Interviewer: What surface of the target does the binder cover?

Designer: A mostly helical patch, with adjoining loops, on a DNA glycosylase/AP lyase H2TH DNA-binding domain-containing protein from Bacillota. The binder is a helical minibinder of 72 residues. All structures and effects of swaps here come from computer prediction, not measurement.

Interviewer: The target sequence is: MLDKARSKIDPLSDKFDFEYFKSLYSEEEKKISIKEFLATKQRIPGLGNGVLQDILFIAKIHPRRKMGTLSKEEFFALYTCVKNTLKEMTDKGGRDTEKDLFGNNGGYCTKLSAKTINDPCKVCEGNIIKEAYMGGNIYYCPNCQKK

The binder starts as: GEEEEDREALQLISEAKAAAKRGDEKEIREKAQQLKEAIRNSKVSEKVDDRLLEMYAELTYLGAQLALERSR

Predicted structure:
């Protein structure tokens, strides 16, 4: 039950280090997808469906990818992408797909969202895929993000 | 042994930090590959292993950011 208490550490805090991130993953999570791992059970406060899309794009991991298939280095890279992308989104006042109290869009330019679905992938220029998955839409580049 | 492998890994980490500072996408990608091989093949202490992983993740993230800027 200690794992659930630890899911409340803010990802922008220095206490959200790699040892803490590693502690969120155990044998029980081996068979769940990356999206399920990142976005459920309040493991990572503030990381919802809209946030995870760019994290996975930068990490080059498909949202349906099973956690147990991540290599050691991919798992650590995922941690870094979580930290850095959330910090950038926060520093820029949120994603360009959301509005503040005054109606202003956030300054973080999303790479994978409803706003970008019709644009070519910014890395490979291929088509972005939109699918319904786990109660929301996922957006991904099948060329860049390994399943 | 482990002490020699630690020294070699720390040298690679130093080189990777320098590559990150120079900001050349090709060089960063090459160092990330070398770090990946070290993570998989070398028998380093736990603390050095963690540093290899951190450096690999940093270069991977930086490389992705540079690719996004290049496509602009």
């Amino acid at each position: 039950m200690l794992d659930k208490a630890r899911s409340k550490i803010d990802p922008l805090s220095d206490k959200f280090d790699f040892e803490y991130f590693k502690s969120l993953y155990s044998e029980e999570e081996k068979k769940i997808s990356i999206k399920e791992f990142l976005a459920t059970k309040q493991r990572i406060p503030g990381l919802g469906n809209g946030v995870l899309q760019d994290i996975l794009f930068i990490a080059k991991i498909h949202p349906r990818r099973k956690m147990g298939t991540l290599s050691k280095e991919e798992f650590f890279a995922l941690y870094t992408c979580v930290k850095n992308t959330l910090k950038e989104m926060t520093d820029k006042g949120g994603r360009d797909t959301e509005k503040d109290l005054f109606g202003n869009n956030g300054g973080y330019c999303t790479k994978l969202s409803a706003k970008t679905i019709n644009d070519p992938c910014k890395v490979c220029e291929g088509n972005i895929i939109k699918e319904a998955y786990m109660g929301g839409n996922i957006y991904y580049c099948p060329n860049c993000q390994k399943k | 042994g482990e002490e020699e492998e630690d020294r070699e890994a720390l040298q690679l980490i130093s080189e990777a930090k320098a590559a990150a500072k120079r900001g050349d996408e090709k060089e960063i990608r090459e160092k990330a590959q070398q770090l990946k091989e070290a993570i998989r093949n070398s028998k380093v202490s736990e603390k050095v292993d963690d540093r290899l992983l951190e450096m690999y993740a940093e270069l991977t993230y930086l490389g992705a950011q540079l690719a996004l800027e290049r496509s602009r």

What happens with Arg40Asn + Thr60Ile + Leu68Lys?

Designer: Position 40 is in the binder's second helix, the others in its third. The starting design has no reliable placement on the target, so their contacts are unknown. The mutant is predicted to bind worse. It is equally hard to place, and no single swap can be blamed.

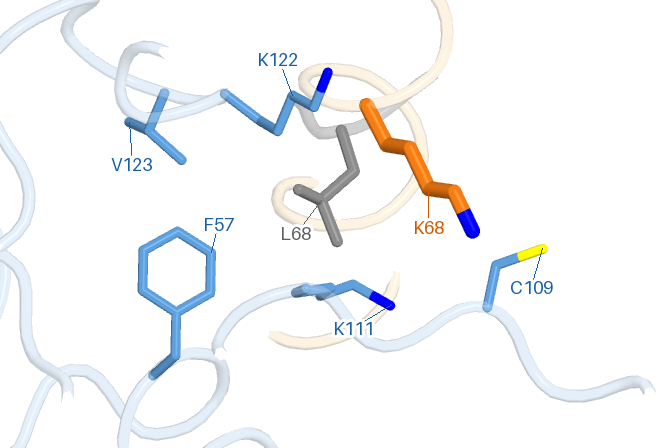
Leu68Lys near target Phe57, Lys111, Lys122 and Val123, with the old side chain gray, the new one orange and target residues blue. Each close-up shows one of several predicted models, with close polar atoms joined by dashes; the text counts only contacts that most of the models share.

Interviewer: What about Glu54Tyr?

Designer: This replaces a third-helix acid, its partners also unknown, with an aromatic ring. Predicted affinity decreases. The binding position stays uncertain, so contacts offer no explanation.

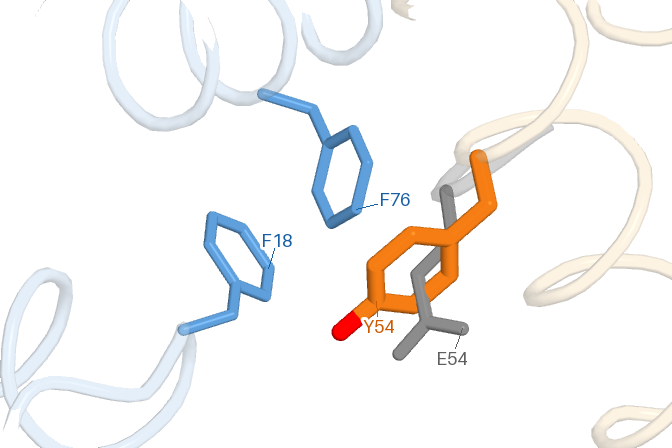
Glu54Tyr with target Phe18 and Phe76.

Interviewer: And Gln65Lys?

Designer: Gln65 is a neutral third-helix residue with no assignable contacts. The mutant is predicted to bind far better and becomes the parent sequence. The binder now has a defined position, with Lys65 forming a salt bridge to target Glu88. That charge pair probably anchors the helix, despite the like charge of target Lys111 nearby.

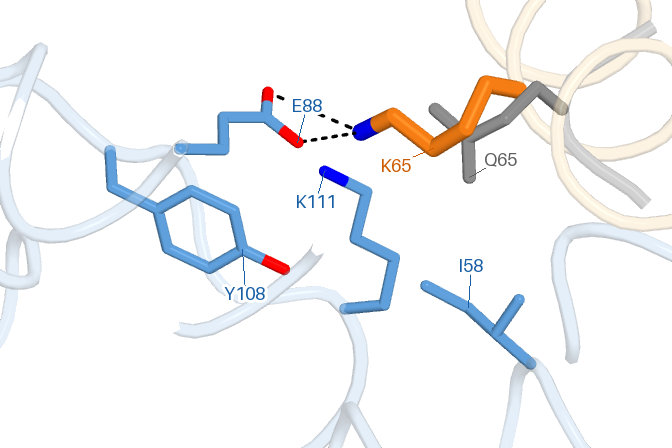
Gln65Lys with target Ile58, Glu88, Tyr108 and Lys111.

Interviewer: What does Ala18Glu do?

Designer: Ala18, in the first helix, has no consistent contact with the target. The swap is predicted to be tolerated, with no real change, and the parent sequence stays. Glutamate finds no lasting partner either, presumably because this position lies outside the interface.

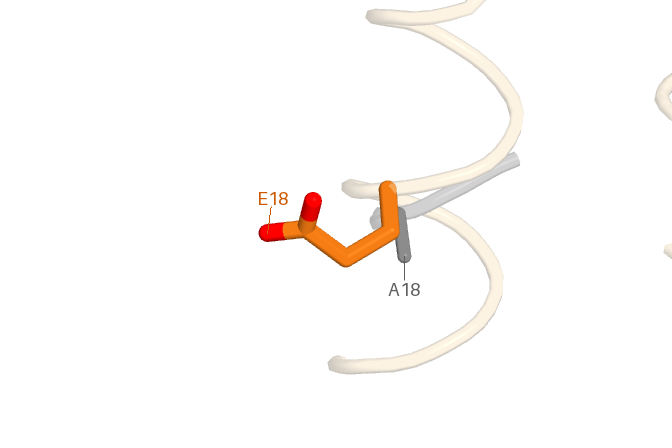
Ala18Glu, with no target residue near enough to draw.

Interviewer: How about Tyr56Trp + Lys65Tyr + Leu68Gln?

Designer: All are in the third helix. Tyr56 rests against target Glu73, Lys65 pairs with target Glu88, and Leu68 lies against target Lys111 and Lys122. Predicted affinity decreases sharply, and the binder loses its defined position. Removing the salt bridge is a plausible cause, but the bulkier ring at 56 or the polar group at 68 could contribute.

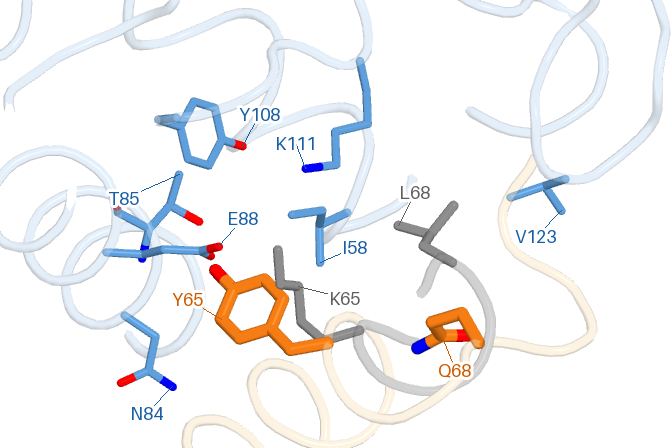
Lys65Tyr and Leu68Gln laid onto the earlier design's pose, with target Ile58, Glu88, Lys111 and Val123.

Interviewer: And Ala20Val + Leu35Ile + Lys65Met?

Designer: Ala20 and Leu35, in the first and second helices, make no regular target contact, while Lys65 bridges to target Glu88. This combination is predicted to be very damaging, leaving no dependable binding position. Methionine has much of lysine's reach without its charge, which again suggests the charge matters, although the other swaps might disturb the binder's fold.

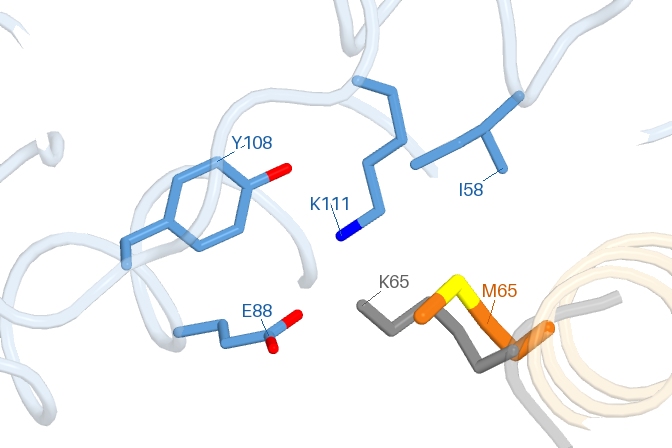
Lys65Met with target Ile58, Glu88, Tyr108 and Lys111.

Interviewer: What comes of Ala57Val?

Designer: Ala57 nestles against target Phe76 and Thr80 from the third helix. With valine, the design is predicted to bind far worse and cannot be placed reliably. The helices probably approach too closely here for a branched side chain.

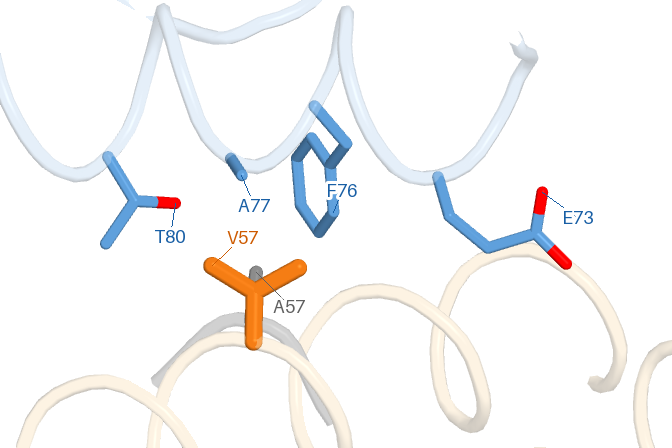
Ala57Val with target Glu73, Phe76, Ala77 and Thr80.

Interviewer: What about Leu68Phe?

Designer: Leu68 lies against target Lys111 and Lys122, loop residues whose long carbon chains can offer a nonpolar surface. Predicted affinity decreases steeply, and the arrangement becomes uncertain. A rigid, flat ring may fit that surface less well than leucine.

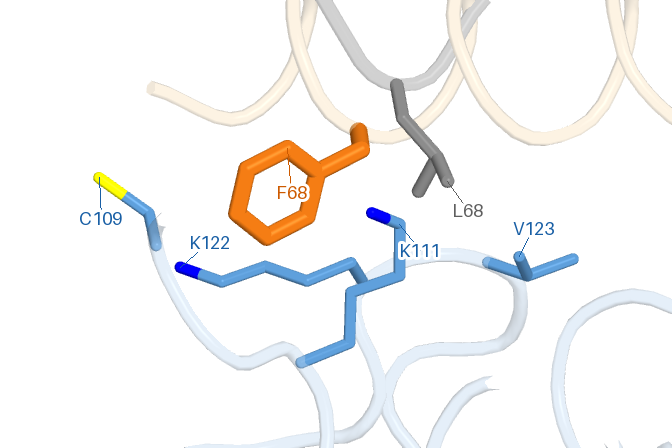
Leu68Phe with target Cys109, Lys111, Lys122 and Val123.

Interviewer: And Glu58Ile?

Designer: Glu58, in the third helix, only grazes target Thr80. The swap is predicted to be highly damaging, and no clear binding position survives. So light a contact hardly explains that. Isoleucine branches right beside the backbone, which may be awkward at this point in the helix.

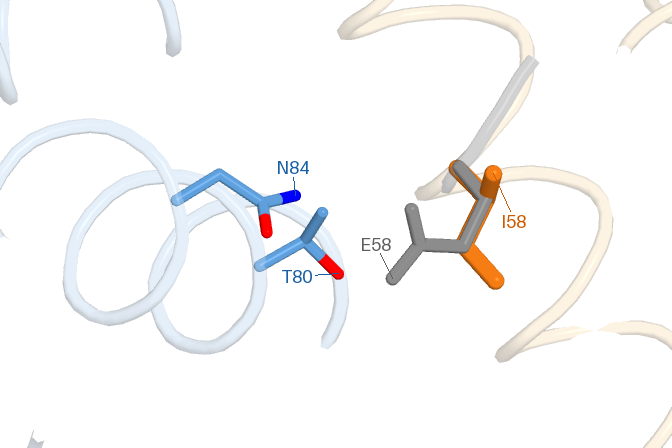
Glu58Ile with target Thr80 and Asn84.

Interviewer: How does Asp50Leu + Ala57Ile + Glu58Leu fare?

Designer: Asp50, early in the third helix, forms a salt bridge with target Lys72 and touches target Phe76, though it sits near the like-charged target Glu19. Ala57 meets target Phe76 and Thr80, and Glu58 brushes that threonine. The mutant is predicted to bind much worse, with no trustworthy placement. Crowding at 57 would agree with the valine result, and a salt bridge goes too, but the effects cannot be separated.

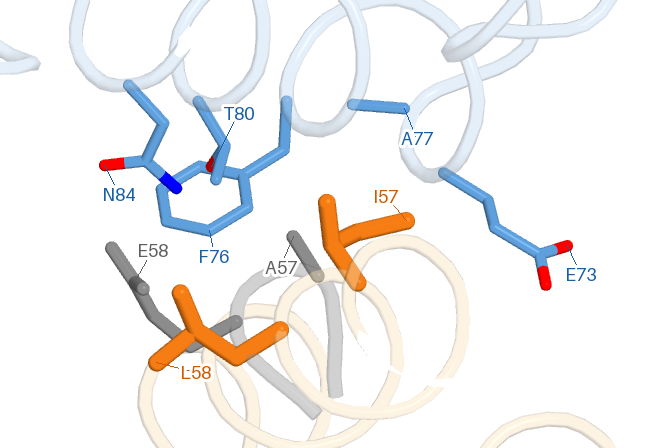
Ala57Ile and Glu58Leu with target Glu73, Phe76, Ala77, Thr80 and Asn84.

Interviewer: What does Leu68Trp give?

Designer: It replaces the leucine beside target Lys111 and Lys122 with the largest aromatic side chain. Predicted affinity decreases greatly, and the binder has no settled position. Together with phenylalanine, this suggests that the spot accommodates bulky rings poorly.

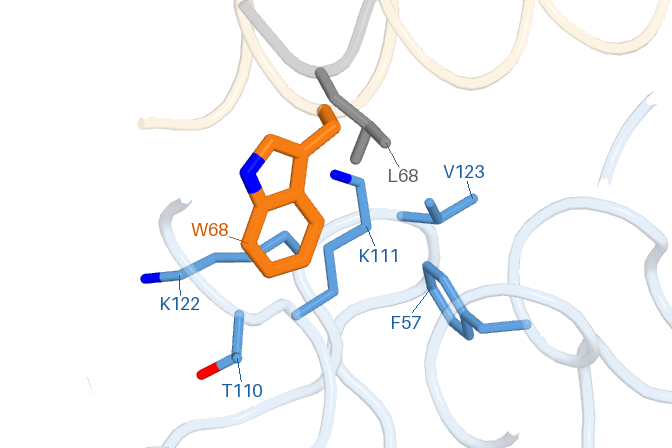
Leu68Trp with target Phe57, Lys111, Lys122 and Val123.

Interviewer: And Arg72Ile?

Designer: The binder's Arg72 is its terminal residue and just reaches target Cys109. This mutant is predicted to bind worse. Isoleucine makes no lasting contact. Elsewhere, binder Leu68 gains contact with target Phe57, and binder Ser71 hydrogen-bonds to the backbone of target Lys122, while binder Asp50 loses target Lys72 and Phe76. The helix seems to gain at one end and give up more at the other.

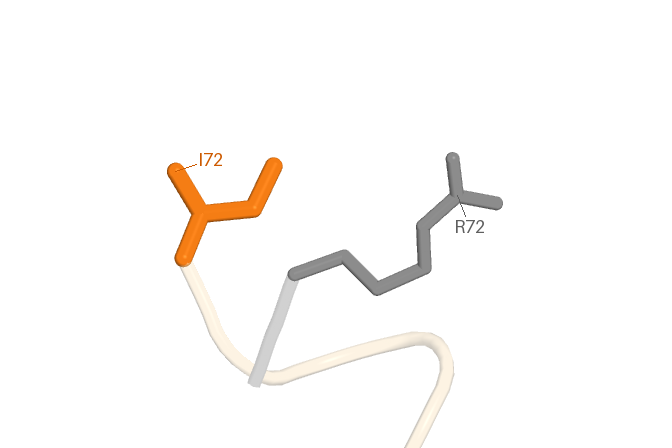
Arg72Ile, with the old binder laid onto the new pose and no target residue near enough to draw.

Interviewer: What about Glu58Leu alone?

Designer: Here the glutamate that skims target Thr80 is the only residue replaced. The swap is predicted to be advantageous and joins Lys65 in the parent sequence. Leu58 lightly touches target Thr80 and Asn84. Leucine is as nonpolar as isoleucine but branches farther out and suits helices better, so shape probably separates them. The earlier loss with Asp50Leu + Ala57Ile + Glu58Leu now points toward positions 50 and 57.

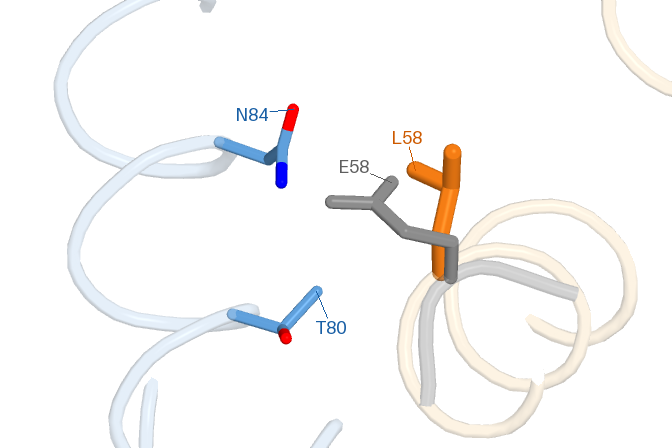
Glu58Leu with target Thr80 and Asn84.

Interviewer: And Asp49Glu + Tyr56Phe + Ala64Thr?

Designer: Along the third helix, Asp49 forms a salt bridge with target Lys72, Tyr56 leans on target Glu73, and Ala64 grazes target Ile58. Predicted affinity increases, and all three swaps enter the parent sequence. Glu49 keeps the bridge, Phe56 keeps its partner, and Thr64 lightly touches target Ile58 and Lys60, while binder Tyr61 loses contact with target Cys81. The longer acid may reach its lysine more comfortably, but no swap can be credited individually.

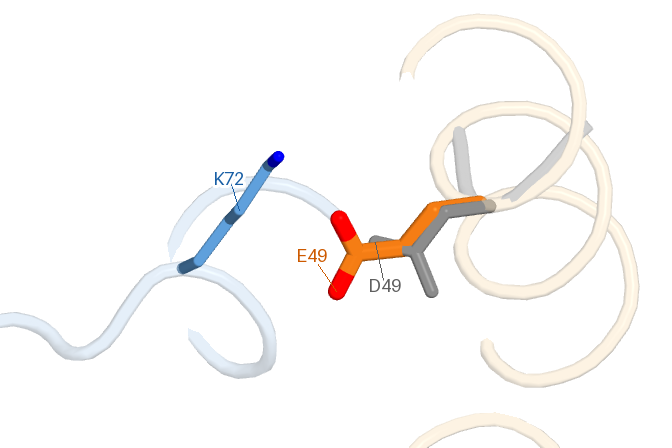
Asp49Glu with target Lys72.

Interviewer: What happens with Thr60Val?

Designer: The binder's Thr60 is in the third helix but has no persistent target contact. The mutant is predicted to bind far worse. Valine has none either, and binder Tyr61 regains target Cys81, so contacts do not explain the loss. The side chains are similar in shape, suggesting that the hydroxyl matters, perhaps within the binder.

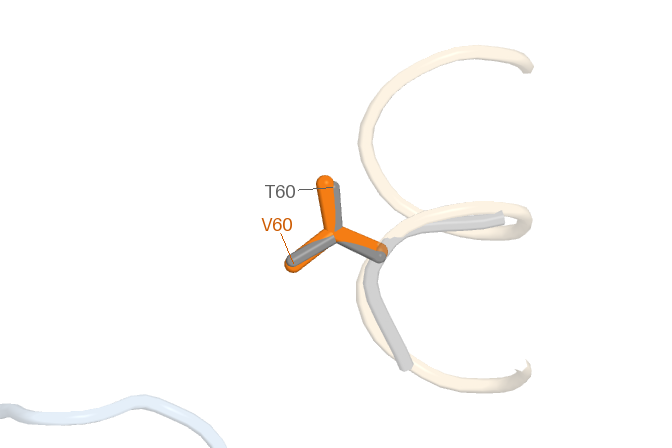
Thr60Val, with no target residue near enough to draw.

Interviewer: How about Asp50Met?

Designer: Asp50 pairs with target Lys72, touches target Phe76 and lies near target Glu19. The swap is predicted to be strongly damaging. Met50 lies against target Phe18 and Phe76. Binder Ala57 and Ala67 pick up target Ala77 and Val123 respectively, and binder Thr64 hydrogen-bonds to the backbone of target Ile58. Apparently neither these additions nor relief from the like charge makes up for the lost salt bridge.

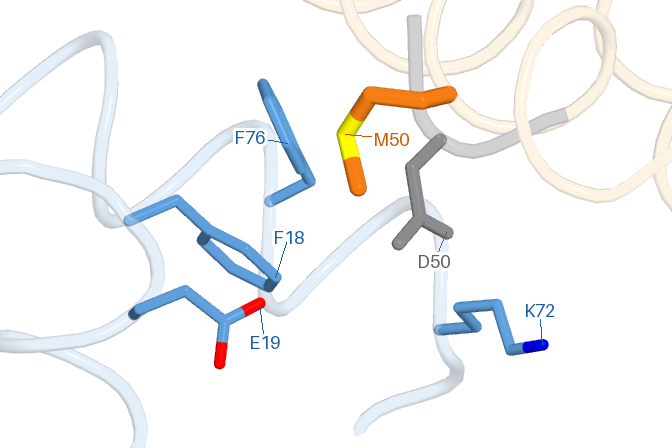
Asp50Met with target Phe18, Glu19, Lys72 and Phe76.

Interviewer: And Asp50Lys + Leu53Glu + Phe56Lys?

Designer: Asp50 bridges to target Lys72, Leu53 sits among target Lys72, Glu73 and Phe76, and Phe56 rests on that same glutamate. Predicted affinity decreases drastically, and the binder can no longer be placed with confidence. Lys50 would face a like charge, and two nonpolar contact residues become charged. Any of these could be responsible.

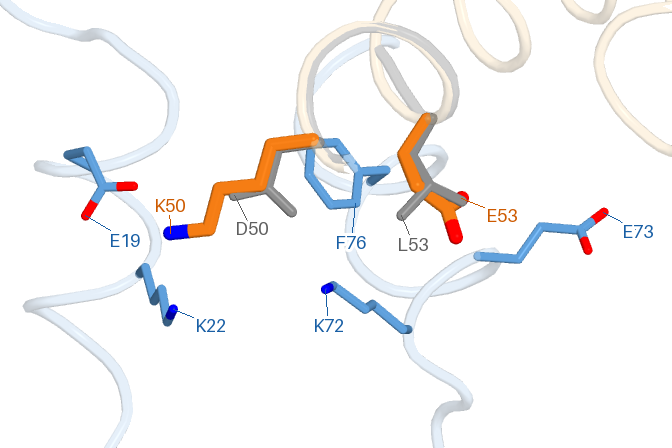
Leu53Glu and Asp50Lys laid onto the earlier design's pose, with target Glu19, Lys72, Glu73 and Phe76.

Interviewer: What does Glu54Phe do?

Designer: In the parent sequence, Glu54 lies against target Phe76. The mutant is predicted to bind worse, although Phe54 reaches target Phe18, Phe76 and Tyr79. The contacts do not account for this. Tyrosine was also unfavorable here, so the acid may be useful or a ring too bulky.

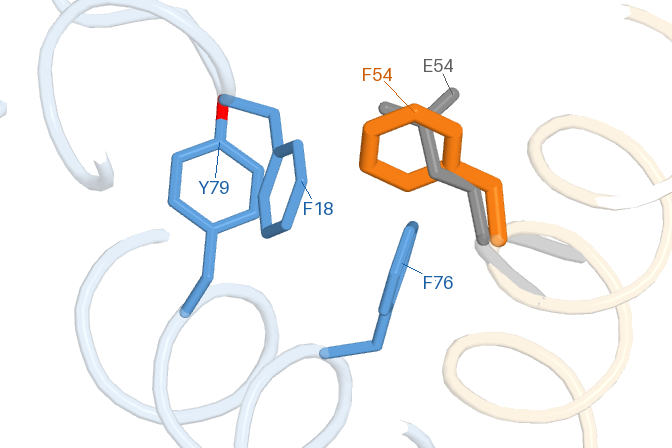
Glu54Phe with target Phe18, Phe76 and Tyr79.

Interviewer: And Ser42Gly?

Designer: Ser42 is in a binder loop and has no regular target partner. Predicted affinity is essentially unchanged, and the parent sequence stays. Glycine also makes no sustained contact, so extra flexibility here probably matters little to the interface.

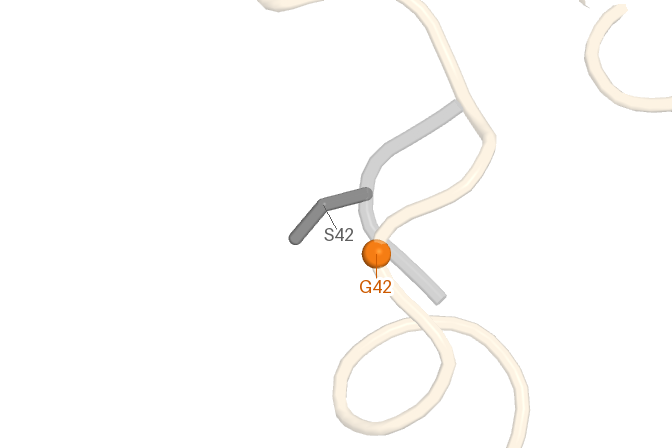
Ser42Gly, with no target residue near enough to draw.

Interviewer: Which design comes out best overall?

Designer: The one carrying Asp49Glu + Tyr56Phe + Glu58Leu + Ala64Thr + Gln65Lys. It is predicted to bind far better than the start, with a confidently modelled interface.

Its sequence is: GEEEEDREALQLISEAKAAAKRGDEKEIREKAQQLKEAIRNSKVSEKVEDRLLEMFALLTYLGTKLALERSR

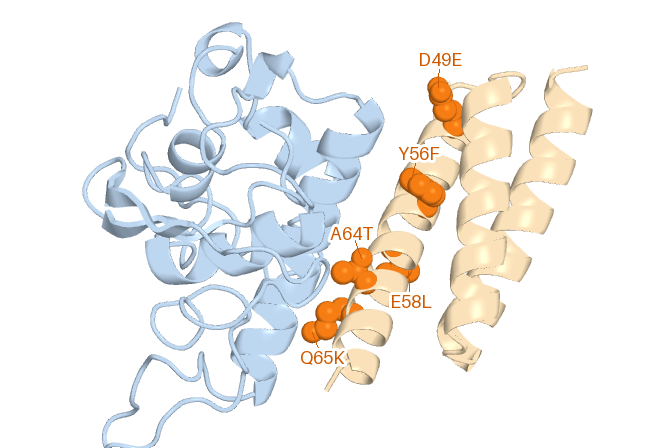
The final complex, with the target pale blue, the binder pale orange and side chains that differ from the start as orange spheres.

Interviewer: So what does this target want from a binder?

Designer: The predictions favor one helix, here the binder's third, held by complementary charges near both ends. Binder Glu49 and Asp50 pair with target Lys72, and binder Lys65 pairs with target Glu88.

Between them, the predictions favor a close, largely nonpolar fit. Binder Leu53 and Phe56 meet target Glu73, while binder Leu53, Glu54 and a small Ala57 gather around target Phe76. Binder Tyr61 lies across target Ile58, Thr80 and Asn84, though no mutant tests it. Leucine is favored at binder position 58, on the edge, and at 68, against target Lys122.

In the binder, the predictions argue against removing the charges at 50 and 65, enlarging Ala57, placing aromatic rings at 54 or 68, and using isoleucine at 58 or 72 or valine at 60. Extra hydrophobic contact alone does not reliably raise predicted affinity on this surface.